Engineering a nanobody against GlcG

The nanobody in this study covered a patch of helices and adjoining loops on GlcG, a protein from Alphaproteobacteria. The surface combined exposed backbone and hydrophobic side chains with scattered charges. All structures and outcomes were computed rather than measured, so each effect on binding is a prediction.

Target sequence: MVALATATQIAQTAFTEGEKHGVTVMSVVVTDAGGHIRLAMRSDSQGIFGVDTATGKARTALGFNRTSLHLSKIFTDPCAVAAITAATGGAFVPLGGGVVVQQDGVTVGAAAVSGGLPDVDEAIIVAAVEAAGLTVLR

Starting nanobody: EVQLVESGGGVVQPGGSLRLSCAASGFTISRQIIAWYRQAAGIERELIASISSDKSTYYVDSVKGRFTISRDNSENTMYLQMNSLRAEDTGLYYCARSEKLLPGIIYWGQGTLVTVSS

Computed backbone of the complex, before any changes:
């Protein structure tokens, strides 16, 4: 399971990586393996739904064992998205930026960024997870 | 109305150069993260470069050192200078911006074709 200290490192690294991409206004969420928030950080100027969106991206990646970016390219039918959103109690956010976090091939949590372009959000969170010595399920 | 119009694509030999332009209207380019994506035949669009409001740039590894993204705020236009072109650079090039209020939504241009062949 992702400990709070590791989640803090991931979130802090994500903000540093965001600066490299010019993404300075963002939310970062790290969850445990059950999809429950271990840590959430939101930039001072980001609107309040940044954390909700990042949480949804992380939980969506965890729930399907795929990056939320891959899922965004698969789930394009609005009726299917609505059905899955309802079935998951509002947890389904198939937008890029959420990833499954693994240690030694075992899922220990999920992490997500919400702030920029979907591909950029994913690049940020992948770099942050890897800098913490963990891997992303691709 | 938000519009992004790409131009500058064409046919070039390997090792050659092209400069792509993305003319924006309906928004101020300097206040957005704006990017170039590439789509090769049979492959999904992939991000290749982006430029932020503070002019910070990002490049994927496959183009780093060969491509340069820039913008001209007075013309509301983004550019992609592509040098040392390779066959794998062939594809449709799109400029894109994110929707600030609807995260994950991308506004796309129509694309400009780049063909690298001898």

Residues are numbered sequentially along each chain, without an antibody numbering scheme. At the start, all three binding loops met the target. Ile33 in CDR1 rested on target Val23. In CDR2, Ser52 lay against target Gly22 and Tyr58 against target His21, while in CDR3, Ser98 met target Leu117 and Ile106 met target Pro118. From the framework, Tyr37 and Leu47 contacted target Asp119, the tyrosine making a hydrogen bond, and Glu44 formed a salt bridge with target Lys73.

Each mutant was made from the working design, the best nanobody so far, and compared with it. Mutations were carried forward only when a mutant became the working design.

1. Predicted affinity after changing serine 52 to arginine, serine 56 to aspartate, serine 98 to aspartate and proline 103 to leucine turned out lower. Ser52 had fitted against target Gly22 and Ser98 against target Leu117, but the mutant could not be placed reliably. Bulk at the first site or charge at the second may have been unfavorable, although the four effects could not be separated.

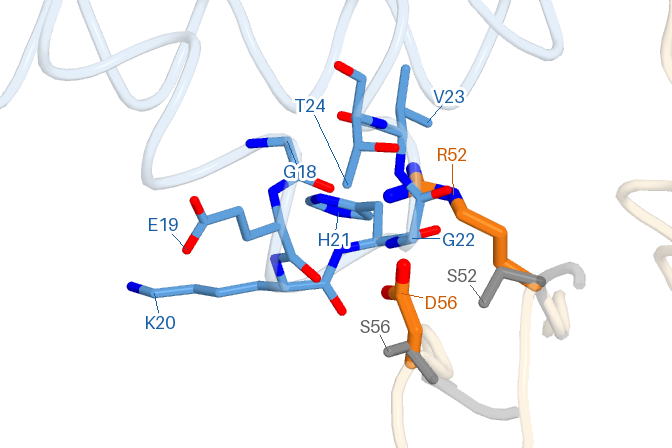
Serine 52 to arginine and serine 56 to aspartate, overlaid on the earlier pose near target Glu19 to Val23, with old side chains gray, new ones orange and target residues blue. The close-ups each come from a single predicted structure, whose polar contacts are dashed; the text follows the consensus of the predictions, so the two can differ.

2. Changing serine 53 to threonine and isoleucine 105 to proline amounted to a predicted loss for binding. Neither original residue had held a steady contact, and the mutant's position was uncertain, so contacts did not explain the result. Proline restricts the backbone and might have distorted CDR3.

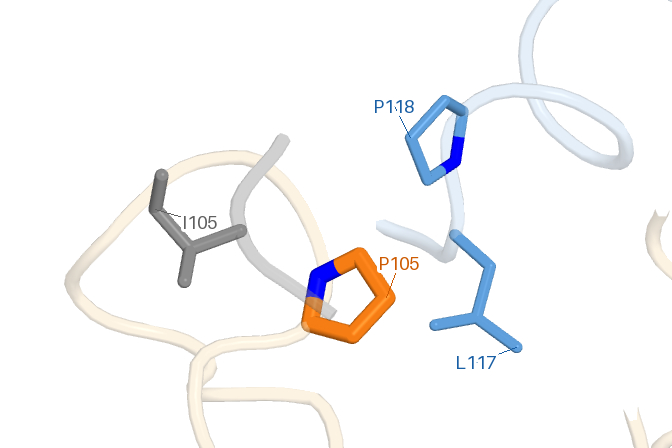
Isoleucine 105 to proline, with target Leu117 and Pro118.

3. Modeled together, tyrosine 58 to proline, arginine 97 to leucine, serine 98 to alanine and glycine 104 to arginine appeared to impair binding. No dependable complex emerged. Removing the aromatic ring that had rested on target His21 was one plausible cause, but the three CDR3 mutations, near target Leu117 and Pro118, could also have contributed.

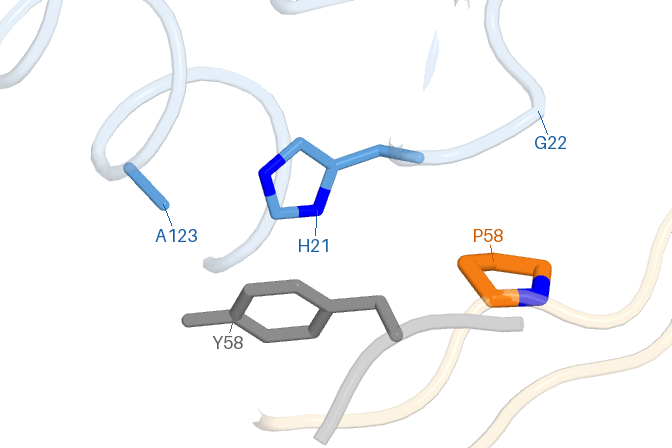
Tyrosine 58 to proline, with target His21, Gly22 and Ala123.

4. Computed affinity following isoleucine 33 to leucine and serine 56 to aspartate was about the same, and the working design stayed. Ile33 had contacted target Val23, whereas Ser56 had only grazed target Glu19 to Gly22. The new contacts could not be assigned with confidence, but neither original side chain seemed indispensable.

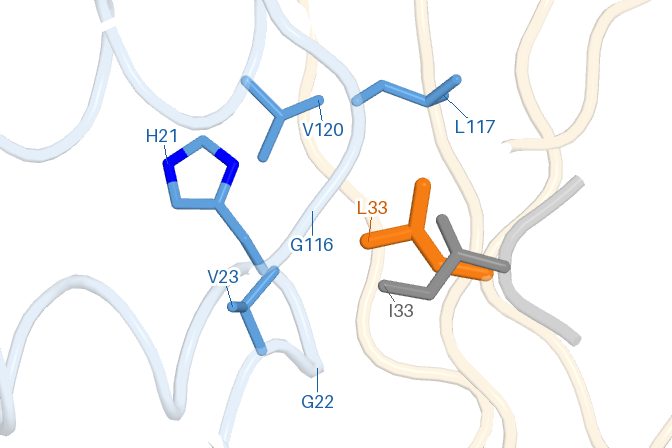
Isoleucine 33 to leucine, with target Gly22, Val23 and Leu117.

5. The pairing of tyrosine 58 to arginine with isoleucine 106 to threonine was a setback for predicted binding. The original residues had lain against target His21 and Pro118, respectively. The mutant had no reliable placement, but exchanging a ring and a hydrocarbon side chain for more polar groups may have weakened either contact.

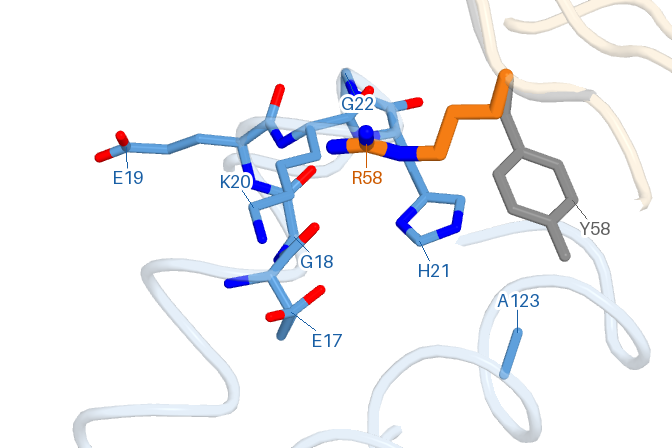
Tyrosine 58 to arginine, overlaid on the earlier pose near target Lys20, His21 and Ala123.

6. Serine 56 to arginine was modeled alone and appeared to enhance binding. Where serine had scarcely reached the surface, arginine lay along target Glu19, formed a salt bridge with its carboxylate and hydrogen-bonded to its backbone. Its length and positive charge probably suited this acidic spot near the end of a helix. This mutant became the working design.

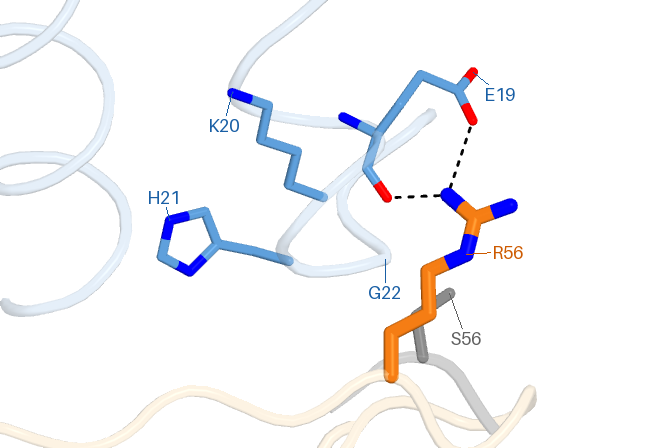
Serine 56 to arginine, with target Glu19, Lys20, His21 and Gly22.

7. Predicted affinity after proline 103 to threonine was essentially unchanged. Proline had brushed target Leu95, Ser114 and Gly115, while threonine hydrogen-bonded to that serine and settled against the glycine. However, the salt bridge from binder Arg56 to target Glu19 disappeared, perhaps offsetting the gain. Pro103 was retained.

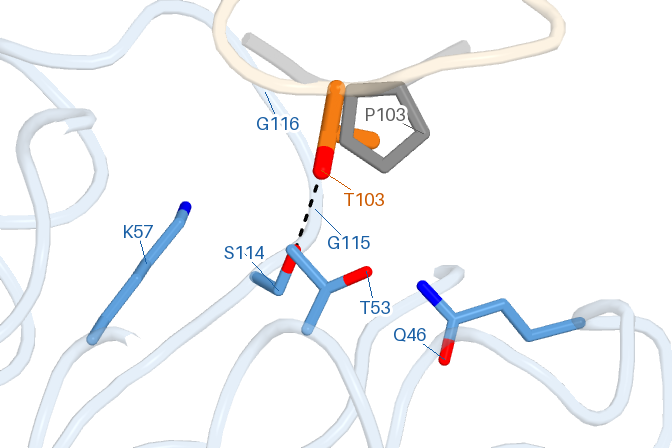
Proline 103 to threonine, with target Ser114, Gly115 and Gly116.

8. Leucine 101 to asparagine made little difference to modeled binding and was not kept. Neither side chain engaged the target steadily, which probably explained the tolerance. The bridge between binder Arg56 and target Glu19 was again lost, this time with no new contact in exchange, suggesting that the bridge itself was not essential.

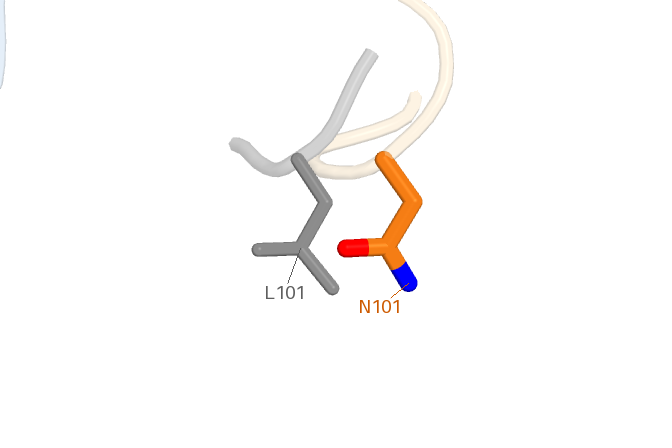
Leucine 101 to asparagine, with no target residue near enough to be drawn.

9. The model combining alanine 35 to leucine and tyrosine 58 to tryptophan indicated severely impaired binding. Ala35 had lightly touched target Leu117, and Tyr58 had fitted against target His21 and Ala123. Both replacements were larger, so crowding was a reasonable inference, although no trustworthy complex was available to confirm it at either site.

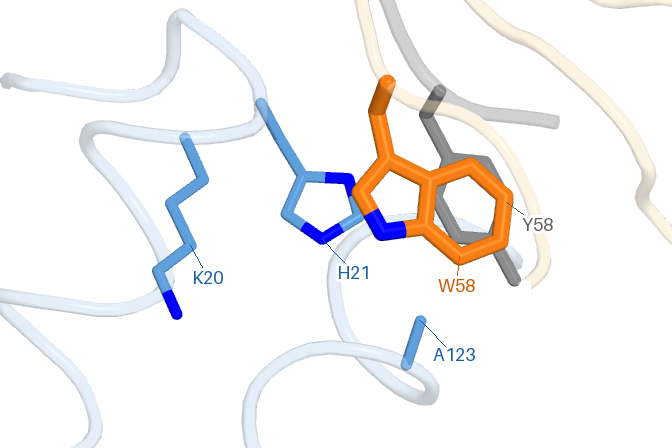
Tyrosine 58 to tryptophan, with target Lys20, His21 and Ala123.

10. Expected affinity following serine 52 to arginine and arginine 56 to aspartate turned out far lower. The mutant's placement was unresolved. It put a long side chain where serine had met target Gly22, and a negative charge where arginine had paired with target Glu19. Repulsion was possible, but Asp56 had been tolerated in mutant 4, which cast more suspicion on Arg52.

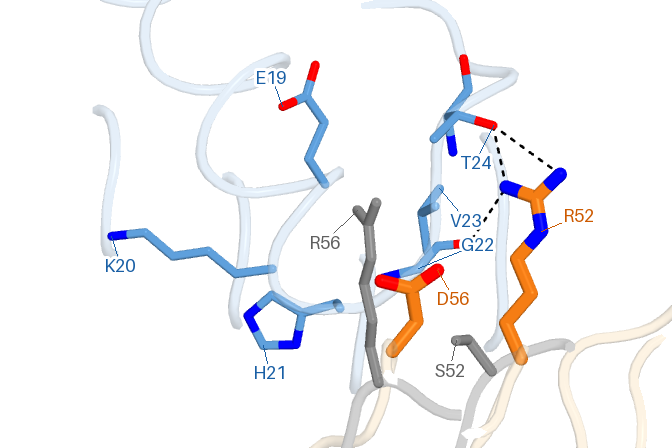
Arginine 56 to aspartate and serine 52 to arginine, with target Glu19 to Thr24.

11. Serine 52 to arginine by itself was a large predicted loss for binding. The close fit against target Gly22 gave way to no well-defined complex. Glycine lets a partner approach its backbone closely, probably leaving room for serine but little for arginine. This mutation alone could have accounted for the losses in mutants 1 and 10.

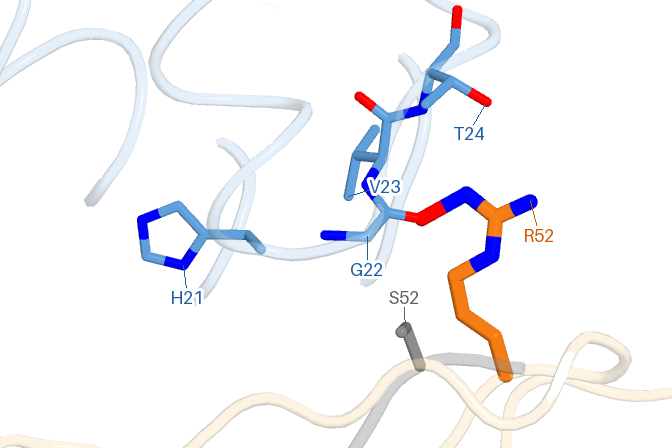
Serine 52 to arginine, with target His21, Gly22, Val23 and Thr24.

12. When serine 50 to arginine, tyrosine 58 to alanine, serine 98 to threonine and isoleucine 106 to valine were modeled, binding appeared weaker. The new contacts were uncertain. Arginine may have crowded the space that Ser50 had occupied near target Leu117 and Val120. Alternatively, the smaller residues at binder positions 58 and 106 may have offered too little surface to target His21 and Pro118.

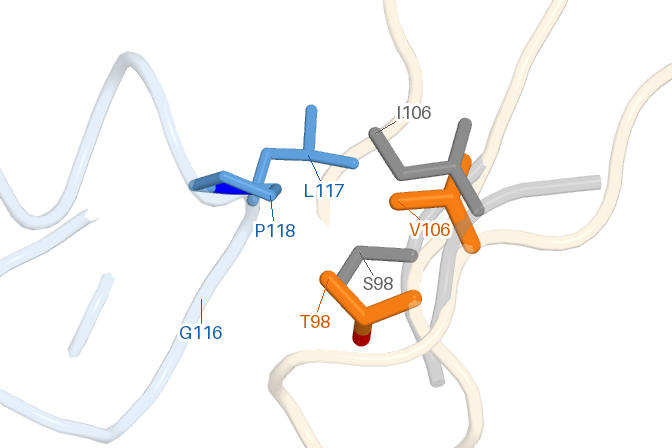
Isoleucine 106 to valine and serine 98 to threonine, with target Gly116, Leu117 and Pro118.

13. Computed affinity after aspartate 54 to tyrosine and glycine 104 to proline fell sharply. Asp54 had only skimmed target Gly22, as had Gly104 with target Leu95, Gly116 and Pro118, and the mutant found no convincing position. Such light contacts did not explain the size of the loss. Proline may have forbidden a needed loop conformation, or tyrosine may have been too bulky.

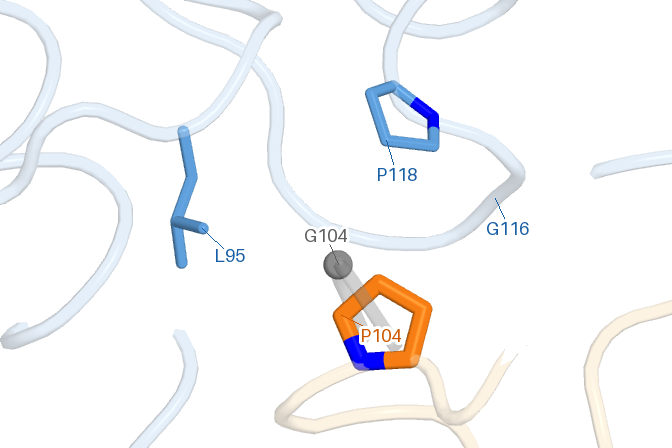
Glycine 104 to proline, with target Leu95, Gly116 and Pro118.

14. Isoleucine 33 to leucine, taken alone, was about neutral for predicted binding. In the working design, isoleucine made only glancing contact with target Gly22, Val23 and Leu117, and leucine sat more firmly against the last of these. As in mutant 4, either hydrophobic isomer seemed acceptable, and Ile33 stayed.

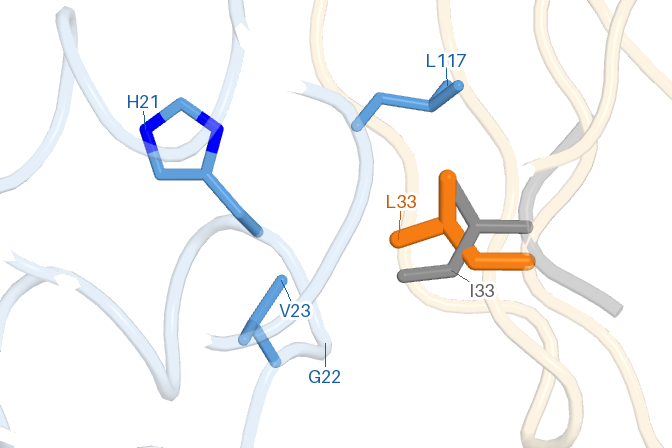
Isoleucine 33 to leucine, with target His21, Gly22, Val23 and Leu117.

15. Modeled as a pair, glycine 104 to serine and isoleucine 106 to leucine appeared to enhance binding greatly. Ser104 rested on target Leu95, which glycine had hardly reached, while Leu106 kept the contact with target Pro118 and gave up that with target Leu117. Elsewhere, binder Ile33 closed onto that leucine, Arg56 reached target His21, and Thr57 made a backbone hydrogen bond to the same histidine. The whole nanobody may have seated better, although neither mutation could be credited alone. Both entered the working design.

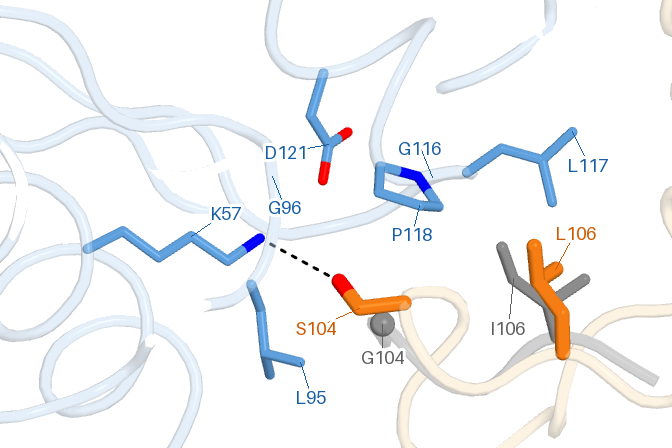
Glycine 104 to serine and isoleucine 106 to leucine, with target Leu95, Leu117 and Pro118.

16. Predicted affinity after returning arginine 56 to serine turned out about the same. Serine lost the interactions with target Glu19 and Lys20 and merely brushed target His21 and Gly22. The hydrogen bond from binder Thr57 also vanished. The contacts did not explain this tolerance, though the revised CDR3 may have made arginine less important. The working design kept Arg56.

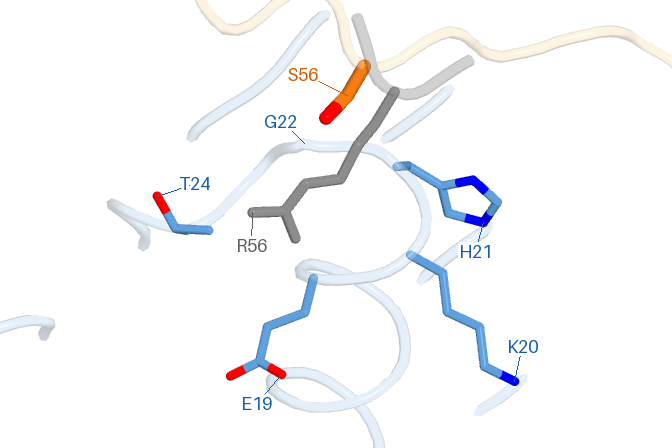
Arginine 56 to serine, with target Glu19, Lys20, His21 and Gly22.

17. The combination of aspartate 54 to glutamate, lysine 100 to proline, leucine 101 to tyrosine and leucine 102 to phenylalanine was a loss for computed binding. Phe102 lay against target Thr53 and Leu95, which leucine had only grazed, while the other new residues made no lasting contact. Meanwhile, binder Arg56 lost its packing against target Glu19 and His21, and binder Thr57 lost its hydrogen bond. An altered loop shape may have outweighed the local gain.

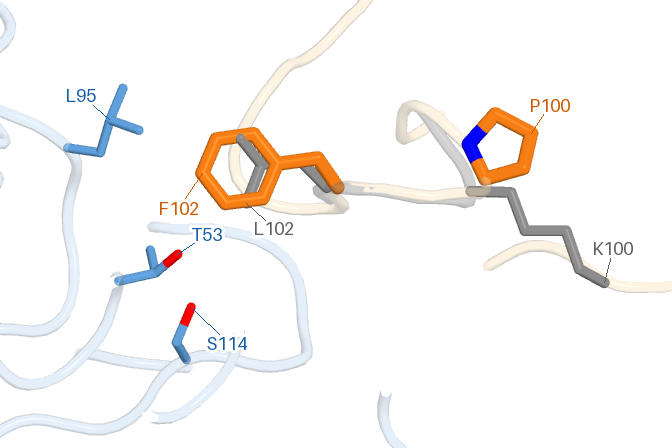
Leucine 102 to phenylalanine and lysine 100 to proline, with target Thr53, Leu95 and Ser114.

18. In the model of arginine 31 to aspartate, leucine 102 to phenylalanine, serine 104 to aspartate and isoleucine 105 to leucine, binding appeared stronger. Phe102 again covered target Thr53 and Leu95. Asp104 preserved serine's contact with target Leu95 and added a salt bridge to target Lys57, despite lying near the like charge of target Asp121. Binder positions 31 and 105 had no steady contacts before or after, making the other two mutations the likelier contributors, although none was isolated. All four were carried forward.

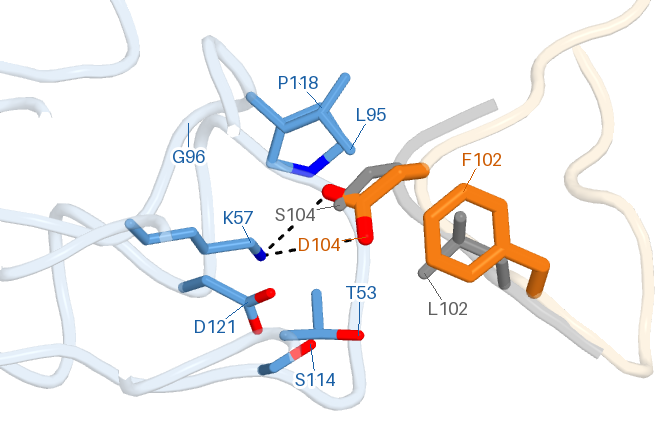
Serine 104 to aspartate and leucine 102 to phenylalanine, with target Thr53, Lys57, Leu95 and Asp121.

Mutant 18 was the best design overall, with a confidently modeled interface and far better predicted binding than the starting nanobody. It differed from the start by Asp31, Arg56, Phe102, Asp104, Leu105 and Leu106.

Final nanobody: EVQLVESGGGVVQPGGSLRLSCAASGFTISDQIIAWYRQAAGIERELIASISSDKRTYYVDSVKGRFTISRDNSENTMYLQMNSLRAEDTGLYYCARSEKLFPDLLYWGQGTLVTVSS

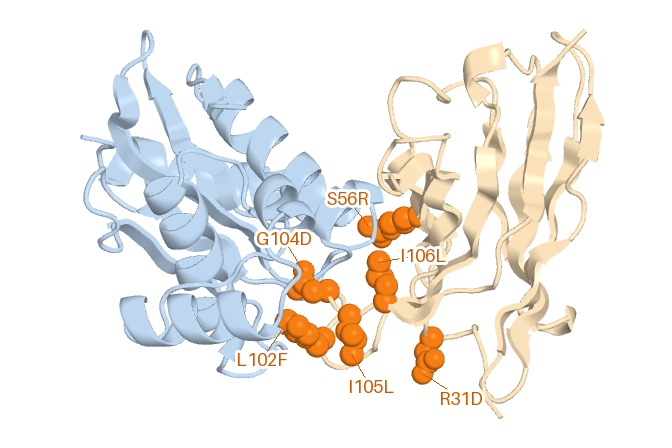
The final complex, with the target pale blue, the binder pale orange and side chains that differ from the start shown as orange spheres.

The predictions favored a binder that held target Glu19 to Gly22 with CDR2. That meant a small residue at position 52 against target Gly22, and tyrosine at 58 against target His21, Val120 and Ala123. Every mutant replacing that tyrosine fared worse, though each carried other mutations. A long, positive side chain at 56 reached target Glu19 and helped early, but was dispensable after CDR3 changed.

In CDR3, the predictions favored an aromatic ring at 102 against target Thr53 and Leu95, with a short polar or acidic residue at 104 near target Leu95 and Lys57. Leucine at 106 accompanied the large gain, although it was not among the final close contacts. All three preferences came from combined mutations. Pro103 lay on target Gly115 and Gly116, and threonine had been tolerated there. Outside this loop, isoleucine or leucine at 33 suited target Leu117. The framework contacts of Tyr37 and Leu47 with target Asp119, and of Glu44 with target Lys73, were present at both start and finish but were never tested.

The clearest thing to avoid was arginine at binder position 52. Less certainly, the predictions disfavored added bulk at 35 or 50 and new prolines at 58, 100, 104 or 105. New contacts counted for most when the rest of the modeled interface stayed in place.